Review of a helical minibinder against a GNAT family N-acetyltransferase

The chemical problem here is a mixed surface. The target, a GNAT family N-acetyltransferase, offers greasy spots at Leu46, Phe80 and Phe147, but sets them among acids (Asp47, Asp74, Glu83, Glu121) and bases (Arg43, Arg146). A binder must bury nonpolar side chains while giving each nearby charge a suitable partner. The structures and the outcomes below all come from computation; no experiment has checked any of them.

Target sequence: MPSLIHLDSVKETDASNLVRLYTDPKVRAYLGGPLDLEAAVQRAQLDISAEREIPFWVVRSRLGEHFAGVVSFDTHHDGFDVEVSYELLPEHCGKGYATEALTLALQYAREGLALKRVIAETQSRNEASIRLLNRVGMTLEREVVRFGHAQSIYVTTW

Starting binder sequence: MPFDALLRTLSSEEFRYLMREFKTFLSNMYKNGKITKRQYELFIKVADALEKIGPYDPSFDDAFDASSEGFSDSQKKLFFRLLASFIRNFNR

Predicted complex (target, then binder):
């Protein structure tokens, strides 16, 4: 299958697209809502300048090299697990980009980082995200409540 | 502080809740061997100071500077990375 996207290092020139991602109400619908502009600029600057041992990538379409979104790893709030997170701009949804981005990210976690497990957390009502997590082979591990929202925690192990 | 605007999106009560949860996160990281005992002790001291002052107080940056006095550059960078990572996924 031809690749639809590639995962790229974040660059200074991505700043405006990151700010757009973090201020978009559709992108942020299940992520606590859009950030105001100053907060989004600070988050974008942290994304660009952060020293990392685990990846933060931009999802770029191969056709046109458009910024489509981000996929990244972080330490989960449990203080132990590595979690994968992803956010795409609305015009880049429904094209298989998130599926391919997560597949590549999980492959890197297994092969490049030698991880034995990765989790993802999403609001339980985020049906599109849950379908995506199932599609990439993750399975429901547990549910928690945070900030009044039921959260589903999905896992993959190797 | 590089993310004071992010923190200012929270009400005072939300900020205190975030900082309490961040201290629990640091405790868990220490228990799981992700940070050393010394790192945990230093970072809790800073988190306590920031929680007390709050991000709306004009002395907030001074509180960070005072409580992190004596941190190496790498310790400051690690603290910022952990807090930024925690904030990224806090409200979802």
């Amino acid at each position: 299958m031809p690749s639809l996207i590639h995962l790229d290092s974040v660059k200074e020139t991505d700043a405006s697209n990151l700010v757009r991602l973090y201020t978009d109400p559709k992108v942020r619908a299940y992520l606590g809502g859009p950030l105001d502009l100053e907060a989004a600029v600070q988050r974008a600057q942290l994304d660009i300048s952060a020293e990392r041992e685990i990846p933060f990538w931009v999802v770029r379409s191969r056709l046109g090299e458009h910024f489509a979104g981000v996929v990244s790893f972080d330490t989960h709030h449990d203080g132990f697990d590595v979690e994968v997170s992803y956010e795409l701009l609305p015009e880049h949804c429904g094209k298989g980009y998130a599926t391919e981005a997560l597949t590549l990210a999980l492959q890197y976690a297994r092969e490049g980082l030698a991880l034995k497990r990765v989790i993802a957390e999403t609001q339980s009502r985020n049906e599109a995200s849950i379908r995506l997590l199932n599609r990439v082979g993750m399975t429901l591990e547990r549910e928690v409540v945070r900030f009044g929202h039921a959260q589903s925690i999905y896992v993959t192990t190797w | 502080m590089p993310f004071d605007a992010l923190l200012r999106t929270l009400s005072s009560e939300e900020f205190r809740y975030l900082m309490r949860e961040f201290k629990t996160f640091l405790s868990n990281m220490y228990k799981n061997g992700k940070i050393t005992k010394r790192q945990y002790e230093l970072f809790i001291k800073v988190a306590d100071a920031l929680e007390k002052i709050g991000p709306y107080d004009p002395s907030f940056d001074d509180a960070f500077d005072a409580s992190s006095e004596g941190f190496s550059d790498s310790q400051k960078k690690l603290f910022f990375r952990l807090l930024a990572s925690f904030i990224r996924n806090f409200n979802r």

The 92-residue starting binder is helical. Its N-terminal end meets target Leu46 and Gln42, helix 2 faces the loop from His77 to Phe80, and helix 5 with the C-terminal tail runs past the acids to Phe147. Each round below swaps residues in the parent, meaning the best design so far.

1. The first round combines P2Q and Y17F with R88Y on helix 5 and R92Q at the C-terminus. The set is much less likely to bind, by the model, so the starting design remains the parent. Arg88 forms salt bridges with target Asp47 and Asp74, and Arg92 with Glu83 and Glu121; Tyr88 and Gln92 form none. Losing two positive charges among acids probably hurts, though four swaps share the result.

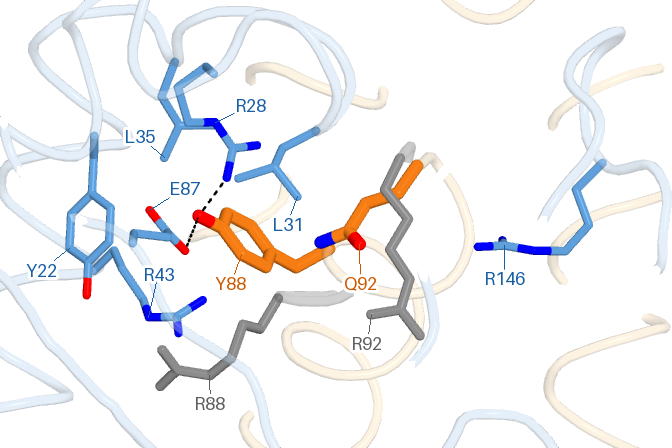
Close-up of R92Q and R88Y near target residues Arg43, Leu31 and Arg146, with the old side chains gray, the new ones orange and the target's residues blue. Throughout, dashed lines are the polar contacts of just the one model drawn; the description keeps to bonds found in a majority of the models.

2. This round tests R88K, N89Y, F90Y and N91F, four neighbors running from helix 5 into the tail. Predicted binding is reduced, and the parent stays. Lys88 keeps the positive charge but not the salt bridges to Asp47 and Asp74. Tyr89 gives up a hydrogen bond to Glu83 and rests on His77 instead, while Phe91 loses both the backbone hydrogen bond to Gly32 and the contact with Phe147. Tyr90 still covers Phe147. The lost polar pairings are a likely cause, but the swaps cannot be separated.

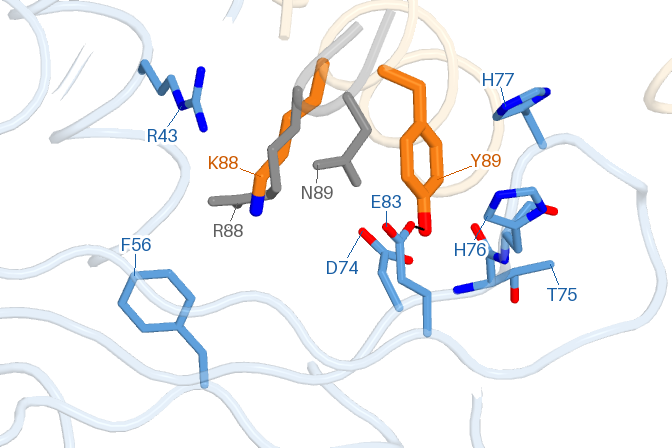
Close-up of N89Y and R88K, with target residues Arg43, Asp74, His77 and Glu83.

3. Here P2A, N28R, K34I and F90W go in together, touching the N-terminus, helix 2, the loop after it and the tail. The combination is predicted to bind much worse, leaving the parent in place. In the parent, Pro2 meets Leu46, Lys34 lies against Phe80 and Phe90 covers Phe147. The model gives no trustworthy placement for the new version, so its contacts cannot explain the drop.

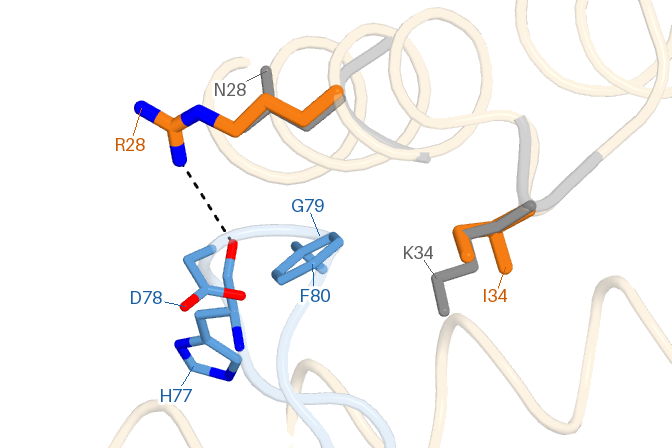
Close-up of N28R and K34I, with target residues His77, Asp78, Gly79 and Phe80.

4. Three helix 2 swaps follow: T24E, M29L and N32H. Predicted binding is essentially unchanged, and the parent is kept. Leu29 rests on Gly79 as Met29 does, and His32 covers Phe80 as Asn32 does; residue 24 has no steady contact either way. These similar contacts fit the flat result, although Arg92 loses its salt bridge to Glu121 in this model.

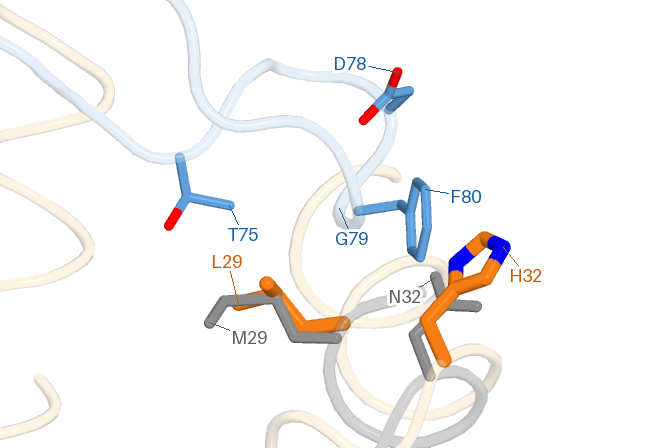
Close-up of N32H and M29L, with target residues Asp78, Gly79 and Phe80.

5. The next set is F25H on helix 2, R81A on helix 5 and F90A in the tail. It is much less likely to bind, by the model, and the parent stands. Phe25 sits against Thr75, His77 and Gly79, and Phe90 against Phe147. Both swaps shrink an aromatic contact or make it more polar, which may matter, but the new complex has no reliable modelled pose to confirm it.

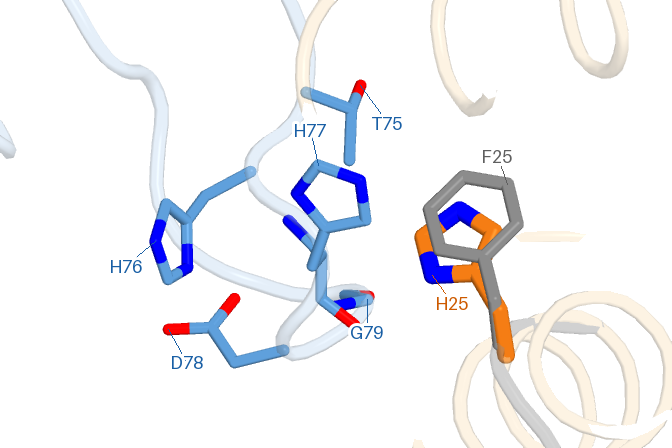
Close-up of F25H, with the variant laid onto the earlier design's pose, near target residues Thr75, His77 and Gly79.

6. T9S on helix 1 joins T24E, Y30L and N32H on helix 2. This version is predicted to bind better and becomes the parent. The contacts do not say why: Ser9 stays at the margin near Asp36 and Ala39, residues 24 and 30 touch nothing steadily, and His32 covers Phe80 just as Asn32 did. The gain belongs to the set.

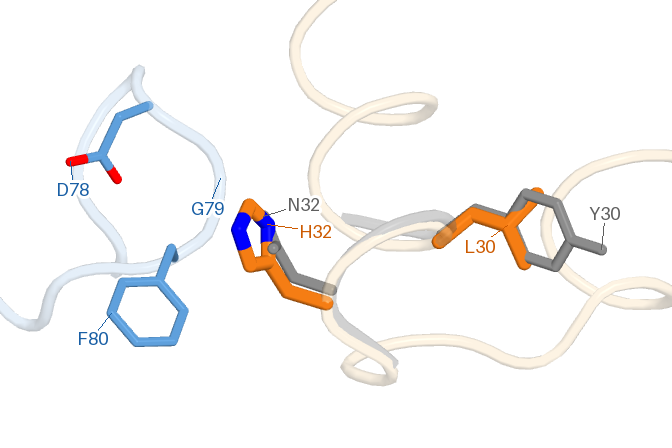
Close-up of N32H and Y30L, with target residues Asp78, Gly79 and Phe80.

7. L6V on helix 1 and F25L on helix 2 both trim a nonpolar side chain. The pair is expected to hurt binding, so the parent is unchanged. Val6 keeps Ala39 but loses Arg43 and its backbone hydrogen bond to Gln42; Leu25 keeps His77 but loses Thr75 and Gly79. Smaller side chains filling less of the surface is a reasonable explanation.

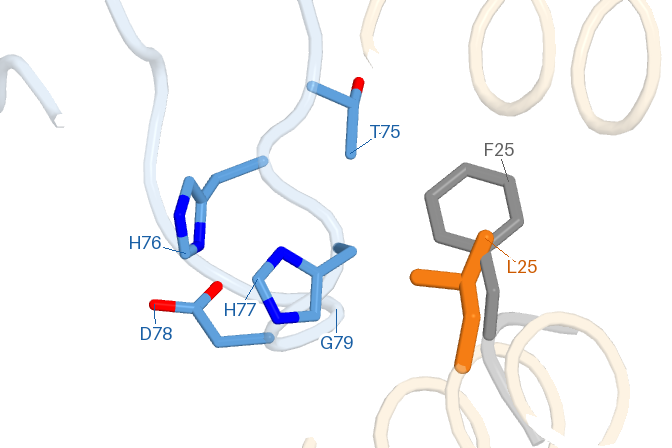
Close-up of F25L, with target residues Thr75, His77 and Gly79.

8. H32N returns helix 2 to its original residue, and N91S changes the tail. Predicted binding is reduced, and the parent, with His32 and Asn91, carries on. Asn32 still covers Phe80. Ser91 has a backbone hydrogen bond to Gly32 but no longer rests on Phe147, a loss of contact that may contribute.

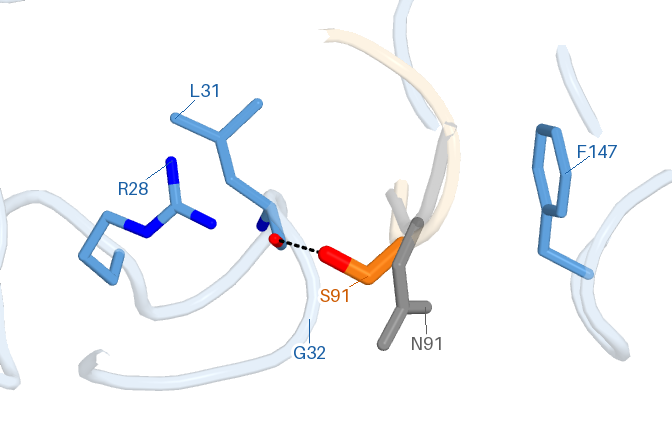
Close-up of N91S, with target residues Leu31, Gly32 and Phe147.

9. M29L returns on helix 2, now beside I87M and N89H on helix 5. The trio is more likely to bind, by the model, and is the new parent. Leu29 keeps the Gly79 contact. Asn89 has a hydrogen bond to Asp74; His89 keeps it, adds one to Ser85, and packs against Asp74 and Glu83. The broader contact of His89 may help, but the trio is not separated.

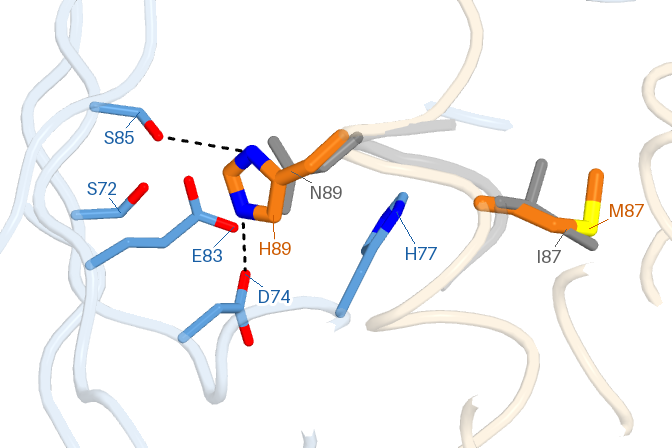
Close-up of N89H and I87M, with target residues Asp74, Glu83 and Ser85.

10. Two glycines are tried, E21G on helix 2 and N91G in the tail. The double swap is predicted to bind better and becomes the parent. Glu21 only skirts Arg146, so little contact is given up there. Asn91 has a backbone hydrogen bond to Gly32 and rests on Phe147, whereas Gly91 only grazes that area. Fewer contacts do not explain a gain, and its source stays open.

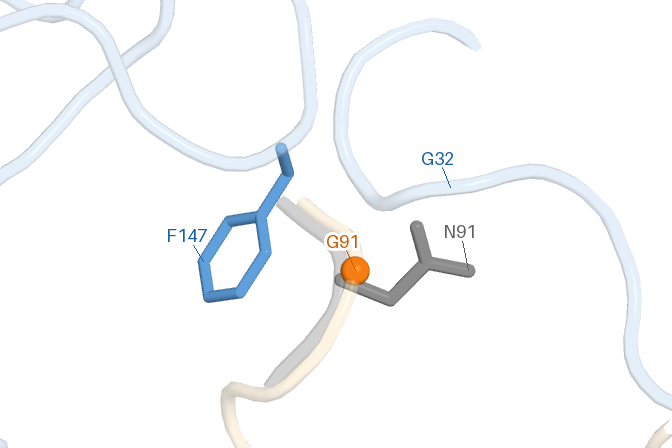
Close-up of N91G, with target residues Gly32 and Phe147.

11. H32E comes with three methionines, R81M, F90M and R92M. Together they are predicted to bind much worse, and the parent holds. Arg92 has salt bridges to Glu83 and Glu121, which uncharged methionine cannot form. That loss is a plausible factor, but the new pose is too uncertain to read contacts from.

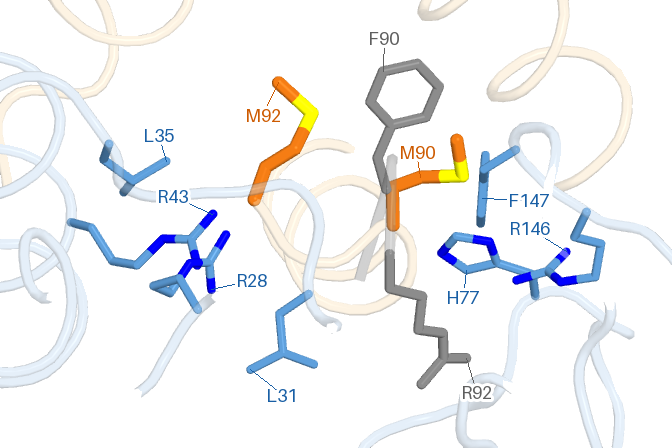
Close-up of R92M and F90M, with the variant laid onto the earlier design's pose, near target residues Leu31, Arg146 and Phe147.

12. This round swaps D4F on helix 1, L29I on helix 2 and R92H at the C-terminus. The result is much less likely to bind, by the model; the parent stays. Asp4 holds Gln42 through both backbone and side chain, and Phe4 only brushes it. His92 still meets Phe147 but loses the salt bridges to Glu83 and Glu121. Ile29 keeps Gly79. Lost polar contacts at both ends probably weigh most.

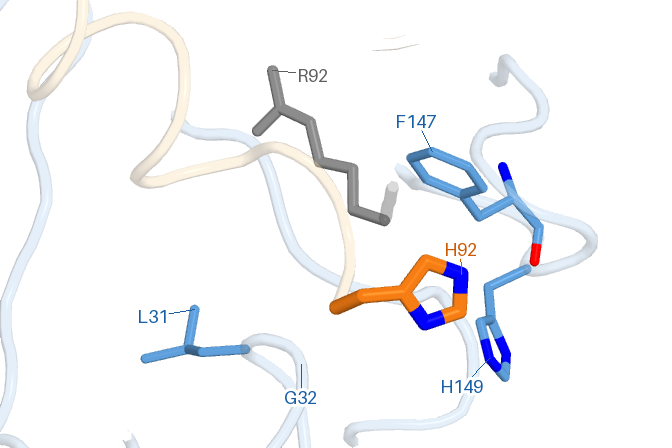
Close-up of R92H, with the old binder laid onto the new pose, near target residues Gly32, Phe147 and His149.

13. D4Y on helix 1 is paired with H89N on helix 5. The pair is predicted to bind worse, and the parent is retained. Tyr4 keeps the backbone hydrogen bond to Gln42 but not the side-chain one. Asn89 has a hydrogen bond to Glu83 in place of His89's packing on Asp74 and Glu83. Either change could contribute.

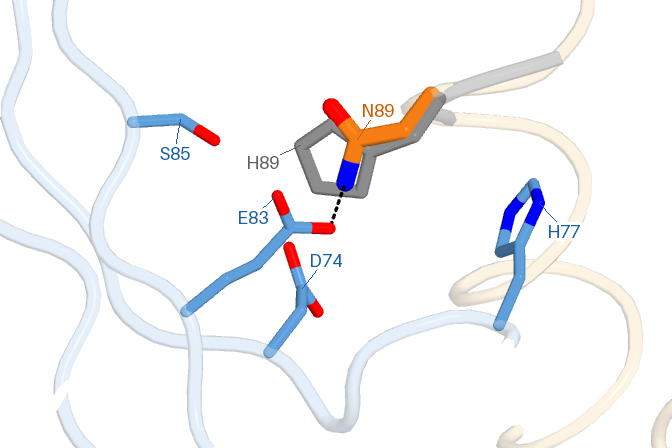
Close-up of H89N, with target residues Asp74, Glu83 and Ser85.

14. F3Y near the N-terminus and N28K on helix 2 are tried together. Predicted binding is about the same, so the parent is not replaced. Tyr3 still covers Leu46, consistent with an aromatic ring being what counts there. Lys28 keeps its contact with Asp78 but loses Asn28's hydrogen bond to the backbone of His77.

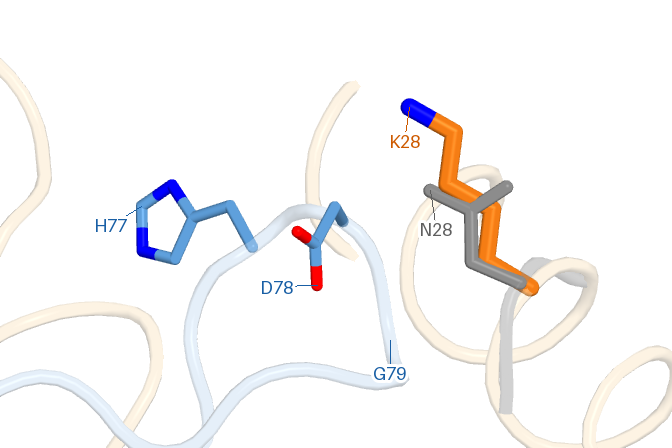
Close-up of N28K, with target residues His77, Asp78 and Gly79.

15. Four swaps combine F3A and D4A at the N-terminal end with H32D and K34R near Phe80. They are expected to hurt binding badly, and the parent remains. Ala3 no longer covers Leu46, and Ala4 keeps only the backbone hydrogen bond to Gln42. Asp32 still meets Phe80 but not Gly79; Arg34 trades a hydrogen bond to Phe80's backbone for one to Thr75. Cutting back two side chains at one end is a likely contributor.

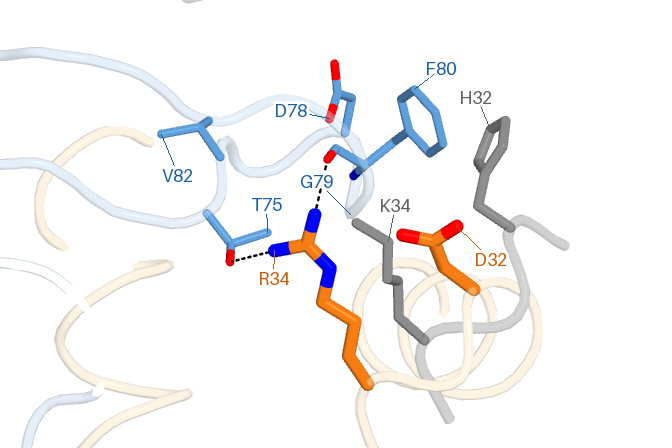
Close-up of K34R and H32D, with target residues Thr75, Gly79 and Phe80.

16. D4E lengthens an acid on helix 1, and F86M replaces an aromatic ring on helix 5. Predicted binding is reduced, and the parent stays. Glu4 keeps the charge but loses the side-chain hydrogen bond to Gln42. Met86 barely reaches His77, where Phe86 packs and also has a backbone hydrogen bond. These losses fit the result without ranking the two swaps.

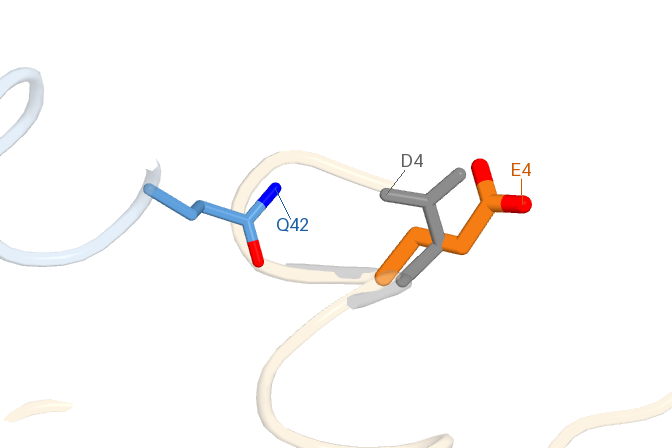
Close-up of D4E, with target residue Gln42.

17. The last pair is H32K on helix 2 and F90Y in the tail. It is much less likely to bind, by the model, and the parent is kept. Lys32 still covers Phe80 but loses Gly79; Tyr90 still covers Phe147, while Arg92 no longer does. These modest contact changes do not account for so large a drop.

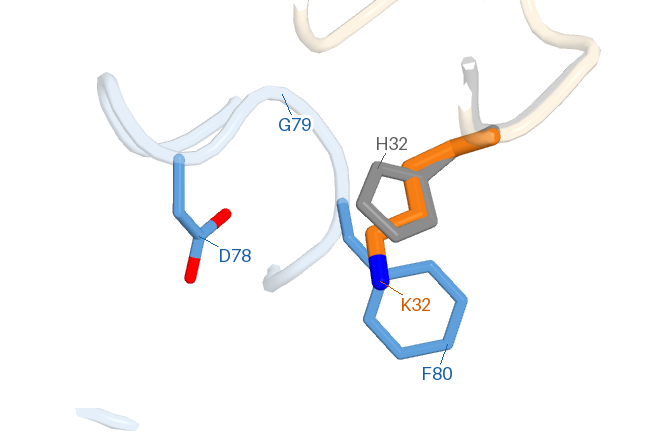
Close-up of H32K, with target residues Asp78, Gly79 and Phe80.

The overall best is therefore the design from round 10, which is predicted to bind far better than the starting binder.

Final binder sequence: MPFDALLRSLSSEEFRYLMRGFKEFLSNLLKHGKITKRQYELFIKVADALEKIGPYDPSFDDAFDASSEGFSDSQKKLFFRLLASFMRHFGR

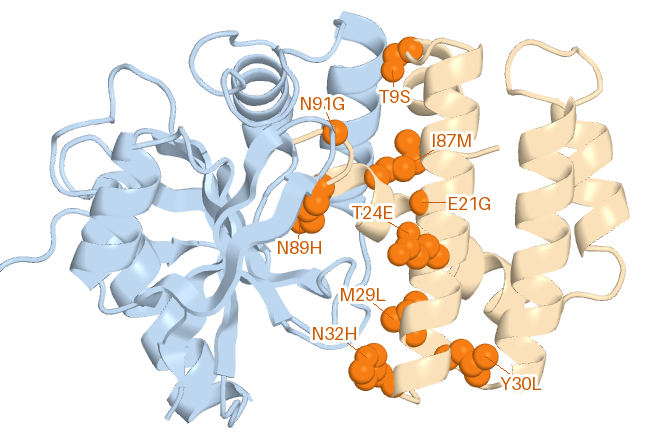
The whole final complex, with the target pale blue, the binder pale orange, and the side chains that differ from the start shown as orange spheres.

What this target wants from a binder, as far as the predictions favor anything, is charge matched at the acids and aromatic cover at the greasy spots. Keep arginine at 88, facing Asp47, and at 92, facing Glu83 and Glu121. Tyrosine and lysine at 88, and glutamine, methionine and histidine at 92, all appear only in sets that lose ground.

Keep Asp4 for Gln42: phenylalanine, tyrosine, alanine and glutamate there all come with worse predictions. An aromatic residue at 3 suits Leu46, with tyrosine tolerated and alanine suspect. Phenylalanine is the safer choice at 25 and 86, beside His77, and at 90 against Phe147, where even tyrosine and tryptophan sit in losing sets. Leucine at 6 looks preferable to valine.

On helix 2, leucine at 29 serves Gly79, and neutral histidine or asparagine can cover Phe80 from 32; aspartate, glutamate and lysine at 32 all fall in sets with large predicted losses. Histidine at 89 and glycine at 91 are favored in the sets that carry them, though neither is proven alone. Above all, avoid removing the arginines that face acids or trimming the aromatic contacts. Because every round combines swaps, these are preferences to test one at a time, not settled rules.